# Mutations in a minibinder against a Brevundimonas nuclear transport factor 2 family protein

Target sequence: MLRYVSRLVILLGWIAATPALAQSPDKSGNAAAIASAVAYLDTYGDLDVDALSRVYAEDARFIDETSLILPDPFNWEGRDAILAGIRGWREASLRRIEYELSSVFEAANRVVFVGDVLTEVDGPDGPVRYRYPAVTIVTLSDGMVVEHRDYIDYRGGLRID

Starting binder, the initial template: DDDVDDFSEKYLQTLLNSPIIILPEDVDEDDVIGAMSALKEKGVEELTPEERSVIRRVLDAMR

Folding the sequences together gives this model.
């Protein structure tokens, strides 16, 4: 199954902005960082705590800037806290997180994913899926994830099946 | 039309503890924060009518 449907379209001109290029001229570094971040997102989307324990740096951070609407926002400091948080999602019947991306690019050791995030949970009458407009930013260092930062449009969410 | 007795307790726990909430356009964020906190602290049976109404609006948006 193709997990990522992405069209990397940088439409720098349609907002009438003078572009500050977001991308380094060093293309070889960009490709490796993007590949690593894509692999991380696949593992993260499977909620595979064991595999993720080898991917997060010990002092990694997970910040969902838009989860403040919940009593316990998803802002976790350190690998162990992140893994505990993801286990908590699984215990709360979250099955999977998937992405349908319109843009993926690297700048300054950050890989930015623009598109939609899809969540699958066990609902009252069986599995349900939701789709949200989202930006996710993954920061890498030495092949390890040091930061995962989410901006999820919870007002723009829709049930899709 | 919905009431508290129709809420699935399991699904309310999922709502509290996972990244699946939908915020209805006509509900103030502070009201959702307050209702969700009350749900976590005292459970569905102890919600005020106002808190229940907010939770119902969220659940309706997610159906």
């Amino acid at each position: 199954m193709l997990r990522y449907v992405s069209r990397l379209v940088i439409l720098l001109g349609w907002i009438a902005a003078t572009p500050a290029l977001a991308q380094s001229p060093d293309k070889s570094g960009n490709a490796a960082a993007i590949a690593s971040a894509v692999a991380y997102l696949d593992t993260y989307g499977d909620l595979d705590v064991d595999a993720l324990s080898r991917v997060y740096a010990e002092d990694a951070r997970f910040i969902d800037e838009t989860s403040l609407i919940l009593p316990d926002p998803f802002n976790w400091e350190g690998r162990d806290a992140i893994l505990a948080g993801i286990r908590g999602w699984r215990e709360a019947s979250l099955r999977r997180i998937e992405y349908e991306l319109s843009s993926v690019f690297e700048a300054a050791n950050r890989v930015v994913f623009v598109g939609d995030v899809l969540t699958e949970v066990d609902g009252p009458d069986g599995p349900v899926r939701y789709r949200y407009p989202a930006v996710t930013i993954v920061t890498l260092s030495d092949g390890m994830v040091v930061e995962h930062r989410d901006y999820i449009d919870y007002r723009g969410g829709l049930r899709i099946d | 039309d919905d009431d508290v007795d129709d809420f699935s307790e399991k699904y309310l726990q999922t709502l509290l503890n996972s990244p699946i909430i939908i915020l209805p356009e006509d509900v103030d964020e502070d009201d959702v924060i307050g209702a969700m906190s009350a749900l976590k602290e005292k459970g569905v049976e102890e919600l005020t009518p106002e808190e229940r109404s907010v939770i119902r609006r969220v659940l309706d948006a997610m159906r």

All structures and binding outcomes described here come from computation, not from experiment.

## The binder's central loop and its flanks

The first mutant, I20V/I22A/L23S, is predicted to weaken binding greatly and has no reliable pose. In the template, these loop residues lie against target V121 and Y130 (I20), Y130, Y132, G157 and L158 (I22), and I69 and R155 (L23). Shrinking all three probably removes too much nonpolar surface.

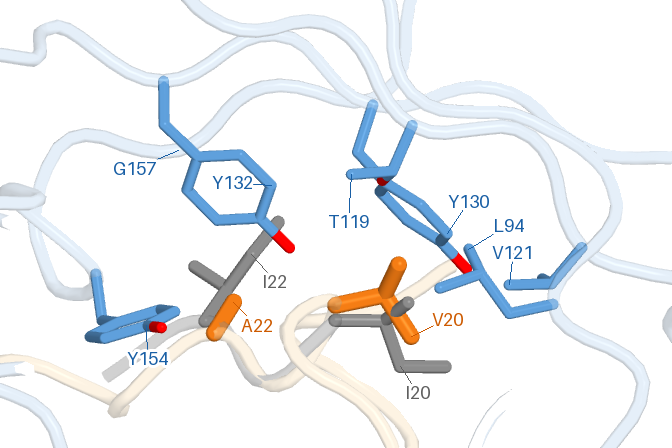
I20V and I22A near target V121, Y130 and Y132, with old side chains gray, new ones orange and target residues blue. The close-ups each come from a single predicted structure, whose polar contacts are dashed; a bond that most other predictions lack is treated as absent in the text.

L23P/V27I/E29K gives a large predicted loss, and its placement is uncertain. Binder L23 makes a backbone hydrogen bond with target Y154, which proline, lacking an amide hydrogen, may be unable to keep. Lysine at 29 also brings positive charge near target R155, the backbone partner of binder V27.

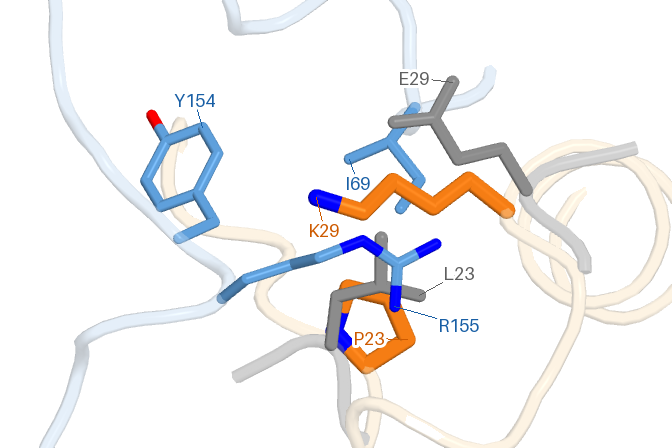
E29K and L23P overlaid on the template's pose, with target I69, Y154 and R155.

For T14F/S18F the predicted effect is negative. Binder F14 meets target V121 and P124, and F18 rests on target W89, A92, L94 and V121. However, the hydrogen bonds from binder T14 to the target A92 backbone and from binder Y11 to target Y130 disappear. The rings may displace helix 1 enough to outweigh the added packing.

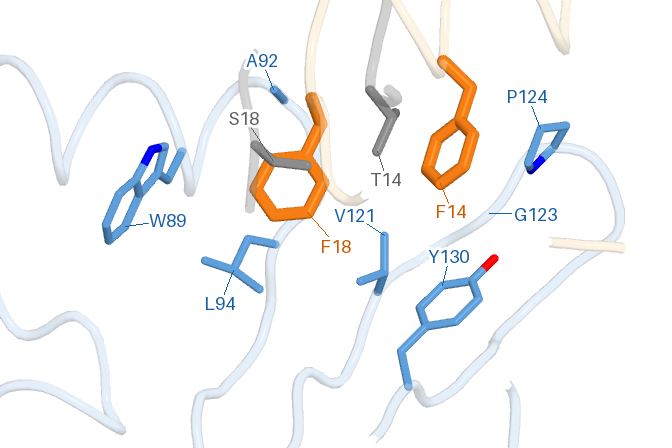
S18F and T14F with target W89, A92, L94, V121 and P124.

L23I/E29D is predicted to strengthen binding and becomes the template. Binder I23 keeps leucine's contacts and adds packing against target Y154. Where E29 only grazed the target, the shorter D29 sits against target I69 and forms a salt bridge with R155. Either the closer fit or the charge pair could account for the gain.

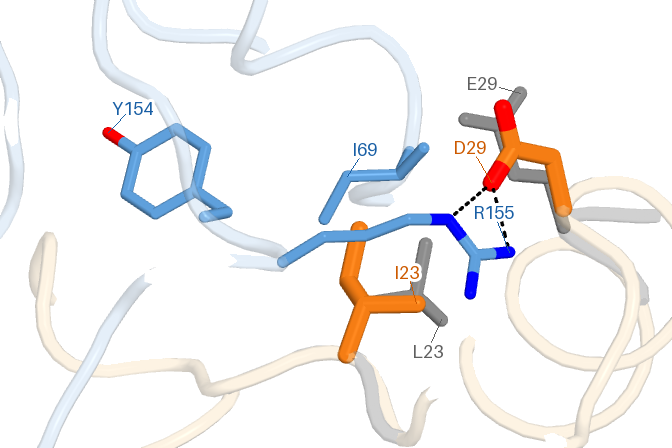
L23I and E29D with target I69, Y154 and R155.

## The central loop and helices 2 and 3

F7I/I22Y/K40I brings a large predicted loss, leaving no dependable pose. Tyrosine may be too bulky for the site of binder I22, between target Y130, Y132, G157 and L158. K40I also removes the charge that pairs with target D72. Binder F7 has no stable contact in this template.

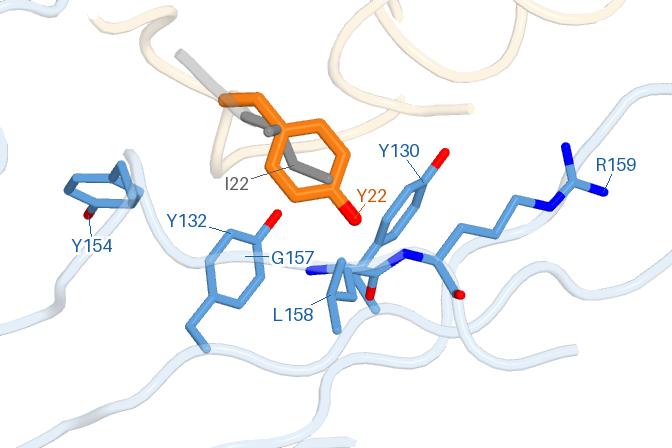
I22Y with target Y130, Y132, G157 and L158.

The predicted effect of P19N/M36F is strongly negative. Binder P19 lies against target F74, W89 and L94, whereas N19 keeps only F74 of these and turns to L70 and Y154. Binder I20 loses its backbone hydrogen bond to target Y132. Since F36 still touches target P71, the likelier cause is a polar, more flexible residue in proline's nonpolar site.

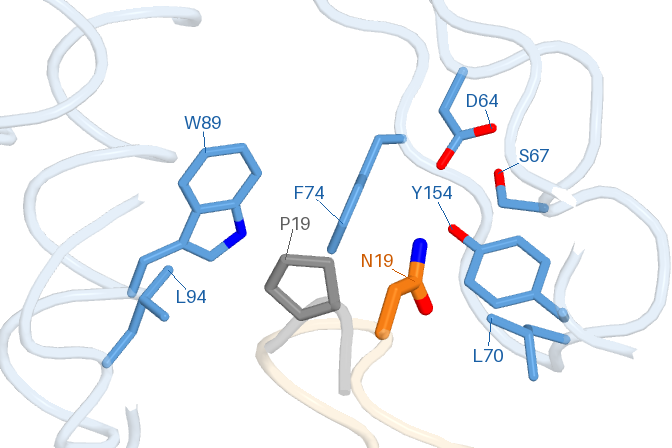
P19N with target L70, F74, W89, L94 and Y154.

I23F/M62F is predicted to weaken binding. Binder F23 touches the same residues as I23 but loses the backbone hydrogen bond with target Y154. Binder F62 meets target V121, giving up methionine's packing and backbone bond with Y130, and the bond from binder I20 to target Y132 also goes. The rings may push the backbone out of alignment, which new bonds from binder A61 and R63 apparently do not offset.

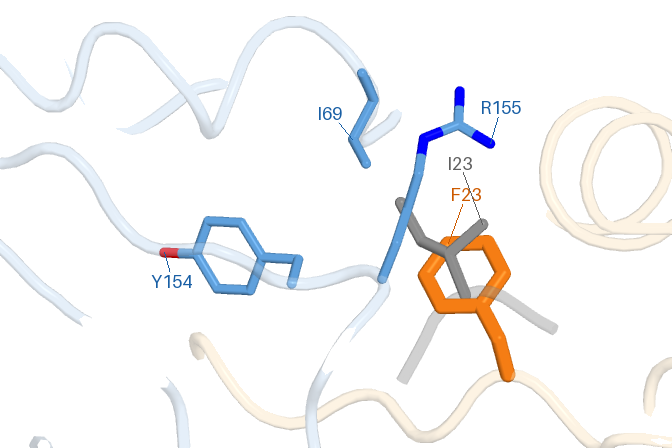
I23F with target I69, Y154 and R155.

I33F/S37L leaves predicted binding about the same and is not carried forward. Binder F33 extends its contact from target I69 to L70 and P71, and L37 settles against P71, which serine only brushed. Binder L16 meanwhile loses P71, so helix 2 may simply be trading one contact for another.

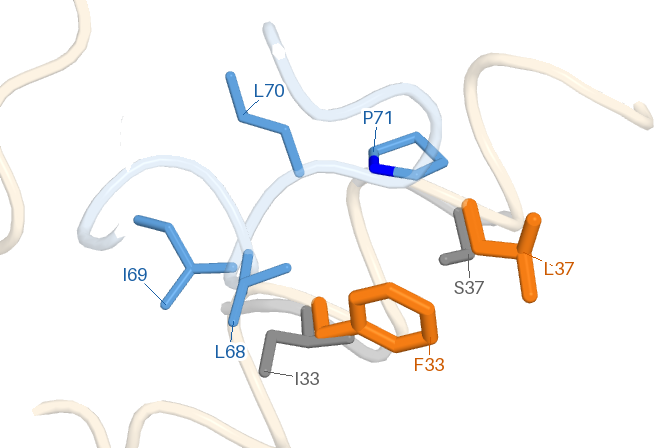
I33F and S37L with target I69, L70 and P71.

With I20L/M36V, the predicted loss is large. Binder L20 meets target T119 in place of V121 and Y130, and lacks the backbone bond to Y132. Binder V36 keeps target P71, but L16 loses it and K40 packs less against target D72. Leucine is an isomer of isoleucine, so shape may matter at position 20, although M36V could also contribute.

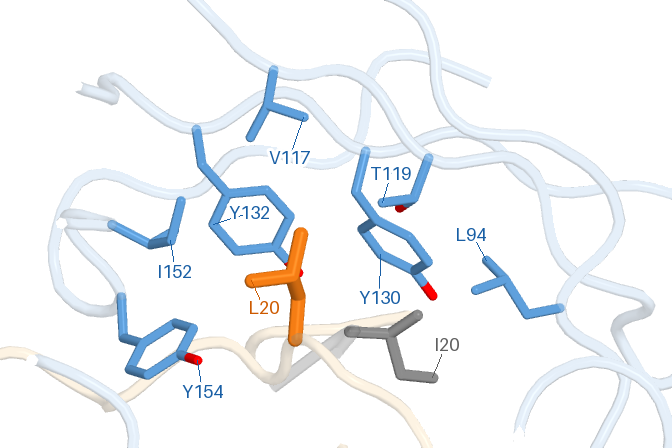
I20L with target T119, Y130 and Y132.

## Helix 1 and the central loop

Y11E/I23L is predicted to weaken binding sharply. Binder Y11 rests on target G123 and P124 and hydrogen-bonds to Y130, while E11 has no lasting contact. The binder shifts, with T14 losing target A92 and P19 losing target F74, although K10 gains a salt bridge with target D125. L23 keeps the contacts of I23 and was present in the starting design, which points toward the missing tyrosine.

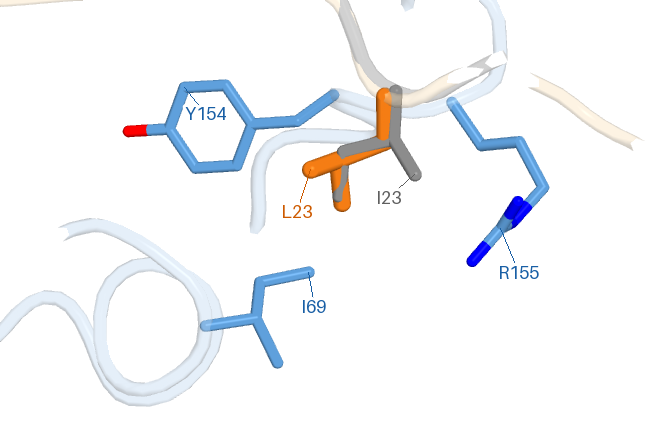
I23L with target I69, Y154 and R155.

T14N/P24Y/R63D has a strongly negative predicted effect and cannot be placed reliably. Binder T14 hydrogen-bonds to the target A92 backbone, P24 bonds through its own backbone to target R155, and R63 only skims target R159. Replacing proline may loosen the loop, but the contacts do not single out a cause.

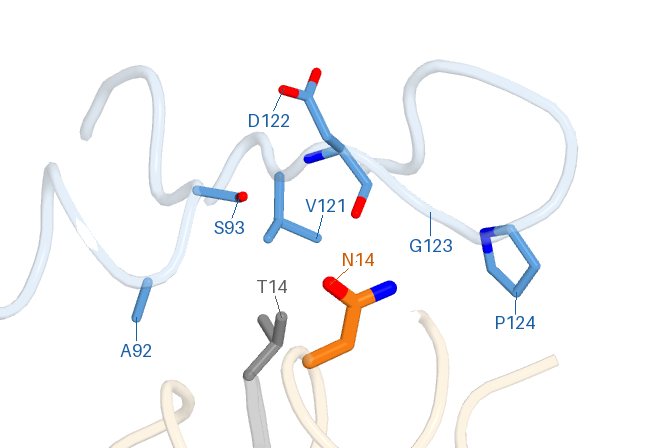
T14N overlaid on the template's pose, with target A92, S93 and V121.

F7E/I21F produces a predicted loss. Binder F21 retains isoleucine's contacts with target I69, L70 and Y154 and the backbone bond to Y132, while E7 gains a contact with target P124. These contacts do not explain the result.

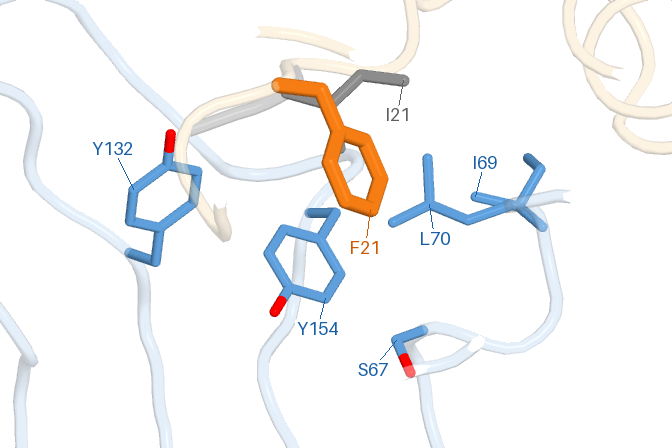
I21F with target I69, L70, Y132 and Y154.

T14D/E25N/V27Y yields a predicted gain and becomes the template. Binder D14 lies against target A92 and S93 and hydrogen-bonds to S93. Binder S18 now bonds to the target A92 backbone, as T14 did, and rests on W89 and A92, though Y11 and I20 lose their contacts with target Y130. Binder N25 remains peripheral and Y27 keeps the backbone bond to target R155. The polar network around D14 is a plausible cause, but no mutant isolates it.

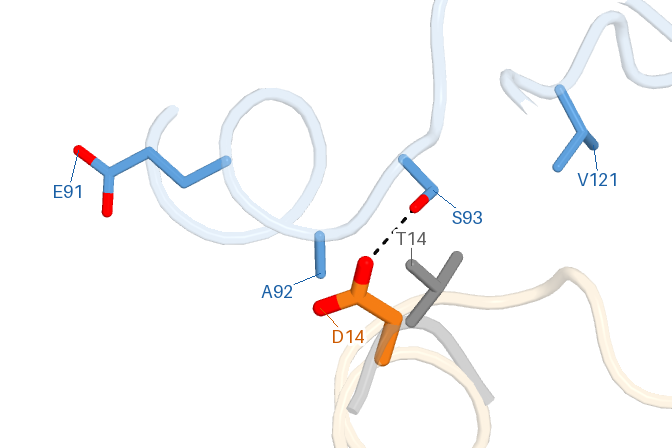
T14D with target E91, A92 and S93.

For N17E/P19E/I23V the predicted loss is large, with no trustworthy pose. Binder N17 has only marginal contacts, but P19 sits among target F74, W89, L94 and Y154, where a carboxylate would probably be costly to bury. Valine at 23 also offers less surface to target I69, Y154 and R155.

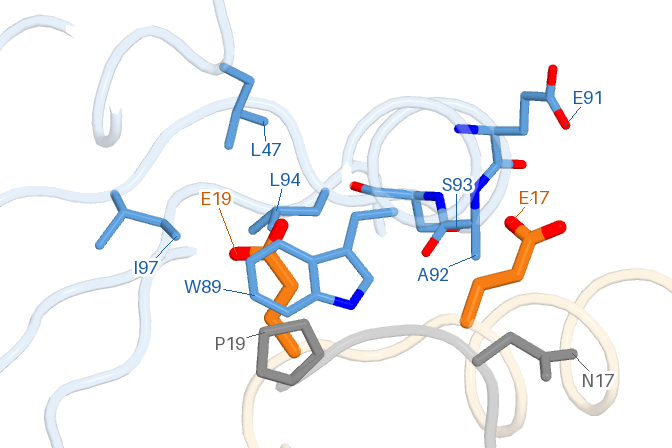
P19E and N17E overlaid on the template's pose, with target W89, E91, A92 and L94.

K10H/P19Y is predicted to weaken binding greatly, and its pose is unresolved. Histidine may not reach the target E91 backbone, to which binder K10 hydrogen-bonds. Tyrosine could suit the aromatic surroundings of position 19, but like asparagine and glutamate it lacks proline's compact, rigid ring.

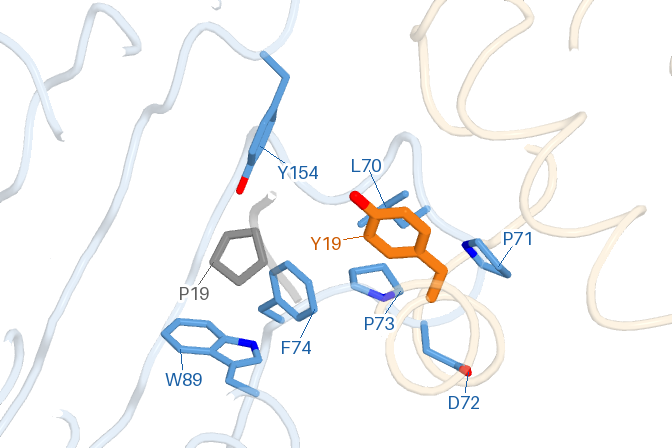
P19Y overlaid on the template's pose, with target F74, W89 and Y154.

The predicted effect of Y11E/L16W/I22L is strongly negative, with no credible placement. The mutant removes the ring that lies on target P124, enlarges the residue against target P71 and reshapes the one beside target Y130 and Y132. Any of these could be responsible.

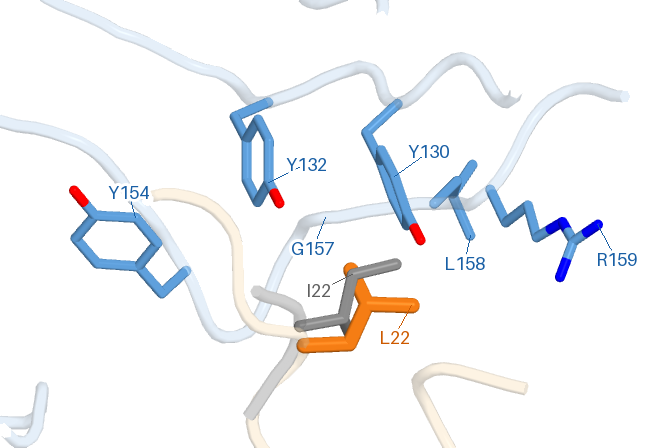
I22L with target Y130, Y132, G157 and L158.

## The ends of the central loop and helix 2

D28E/I33N gives a large predicted loss and no well-defined pose. Binder D28 scarcely reaches target R155, whereas I33 lies against target I69. Putting a polar amide at that nonpolar contact is the more likely cause.

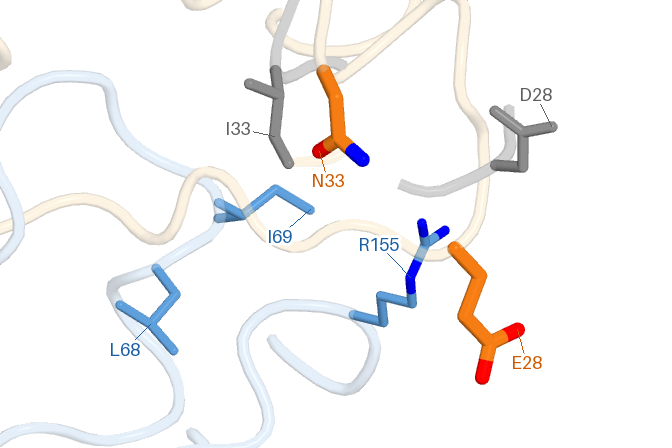
D28E and I33N overlaid on the template's pose, with target L68, I69 and R155.

D14Y/S18V/P24Y is predicted to weaken binding severely, and its position on the target is uncertain. It removes the small polar side chains that hydrogen-bond to target S93 (binder D14) and the A92 backbone (binder S18). It also replaces the proline next to target R155, so both ends of the loop may be disturbed.

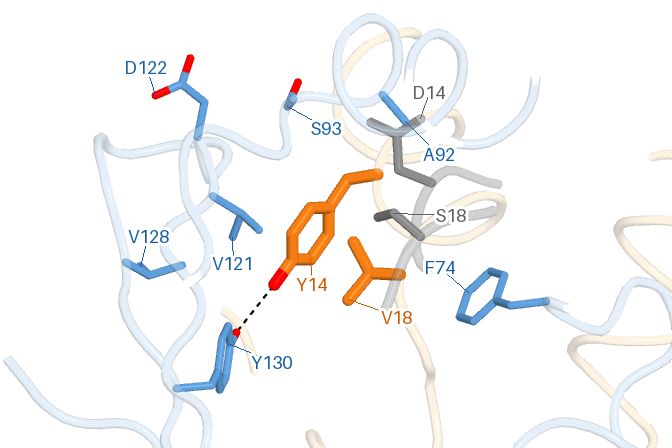
D14Y and S18V with target A92, S93 and V121.

N25K/I33W results in a large predicted loss. Binder K25 stays peripheral and W33 still meets target I69, yet binder D14 loses packing on target S93 and S18 loses its hold on target A92. Tryptophan's bulk may tilt the binder, or lysine may be repelled by target R155. The contacts cannot separate these possibilities.

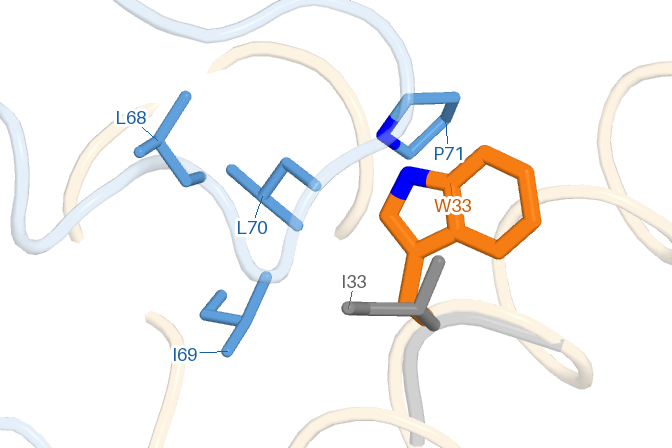
I33W with target L68, I69, L70 and P71.

## The resulting interface

The best design carries T14D/L23I/E25N/V27Y/E29D. It shows a large predicted gain over the starting binder, and its interface is modelled with confidence.

Final sequence: DDDVDDFSEKYLQDLLNSPIIIIPNDYDDDDVIGAMSALKEKGVEELTPEERSVIRRVLDAMR

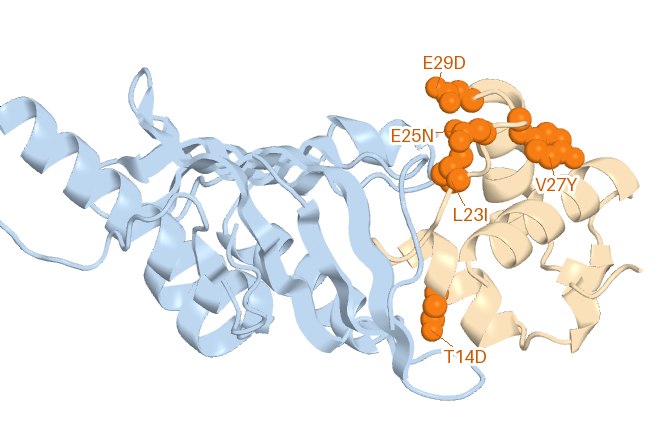
The final complex, with the target pale blue, the binder pale orange and side chains that differ from the start as orange spheres.

The predictions favor a nonpolar central loop of closely matched shape, although every mutation was assessed together with others. Binder P19 fits among target F74, W89, L94 and Y154. Isoleucines at 20 to 23 cover target L94, V121, Y130, Y132, L158, Y154 and I69, while the loop's backbone hydrogen-bonds to target Y132, Y154 and R155.

On one flank, the predictions favor small polar residues at binder 14 and 18 for target S93 and A92, with Y11 against target P124. On the other, they favor aspartate at binder 29 for target R155 and a nonpolar residue no larger than phenylalanine at 33 for target I69. The best design also keeps M36 on target P71, K40 paired with target D72 and M62 against target Y130.

The changes to avoid, going by the predictions, are replacing binder P19 or P24, resizing or reshaping the isoleucines at 20 to 22, and putting proline or a smaller or aromatic residue at 23. Mutants with aromatic rings at 14 or 18, glutamate at 11 or lysine near target R155 are also predicted to bind more weakly.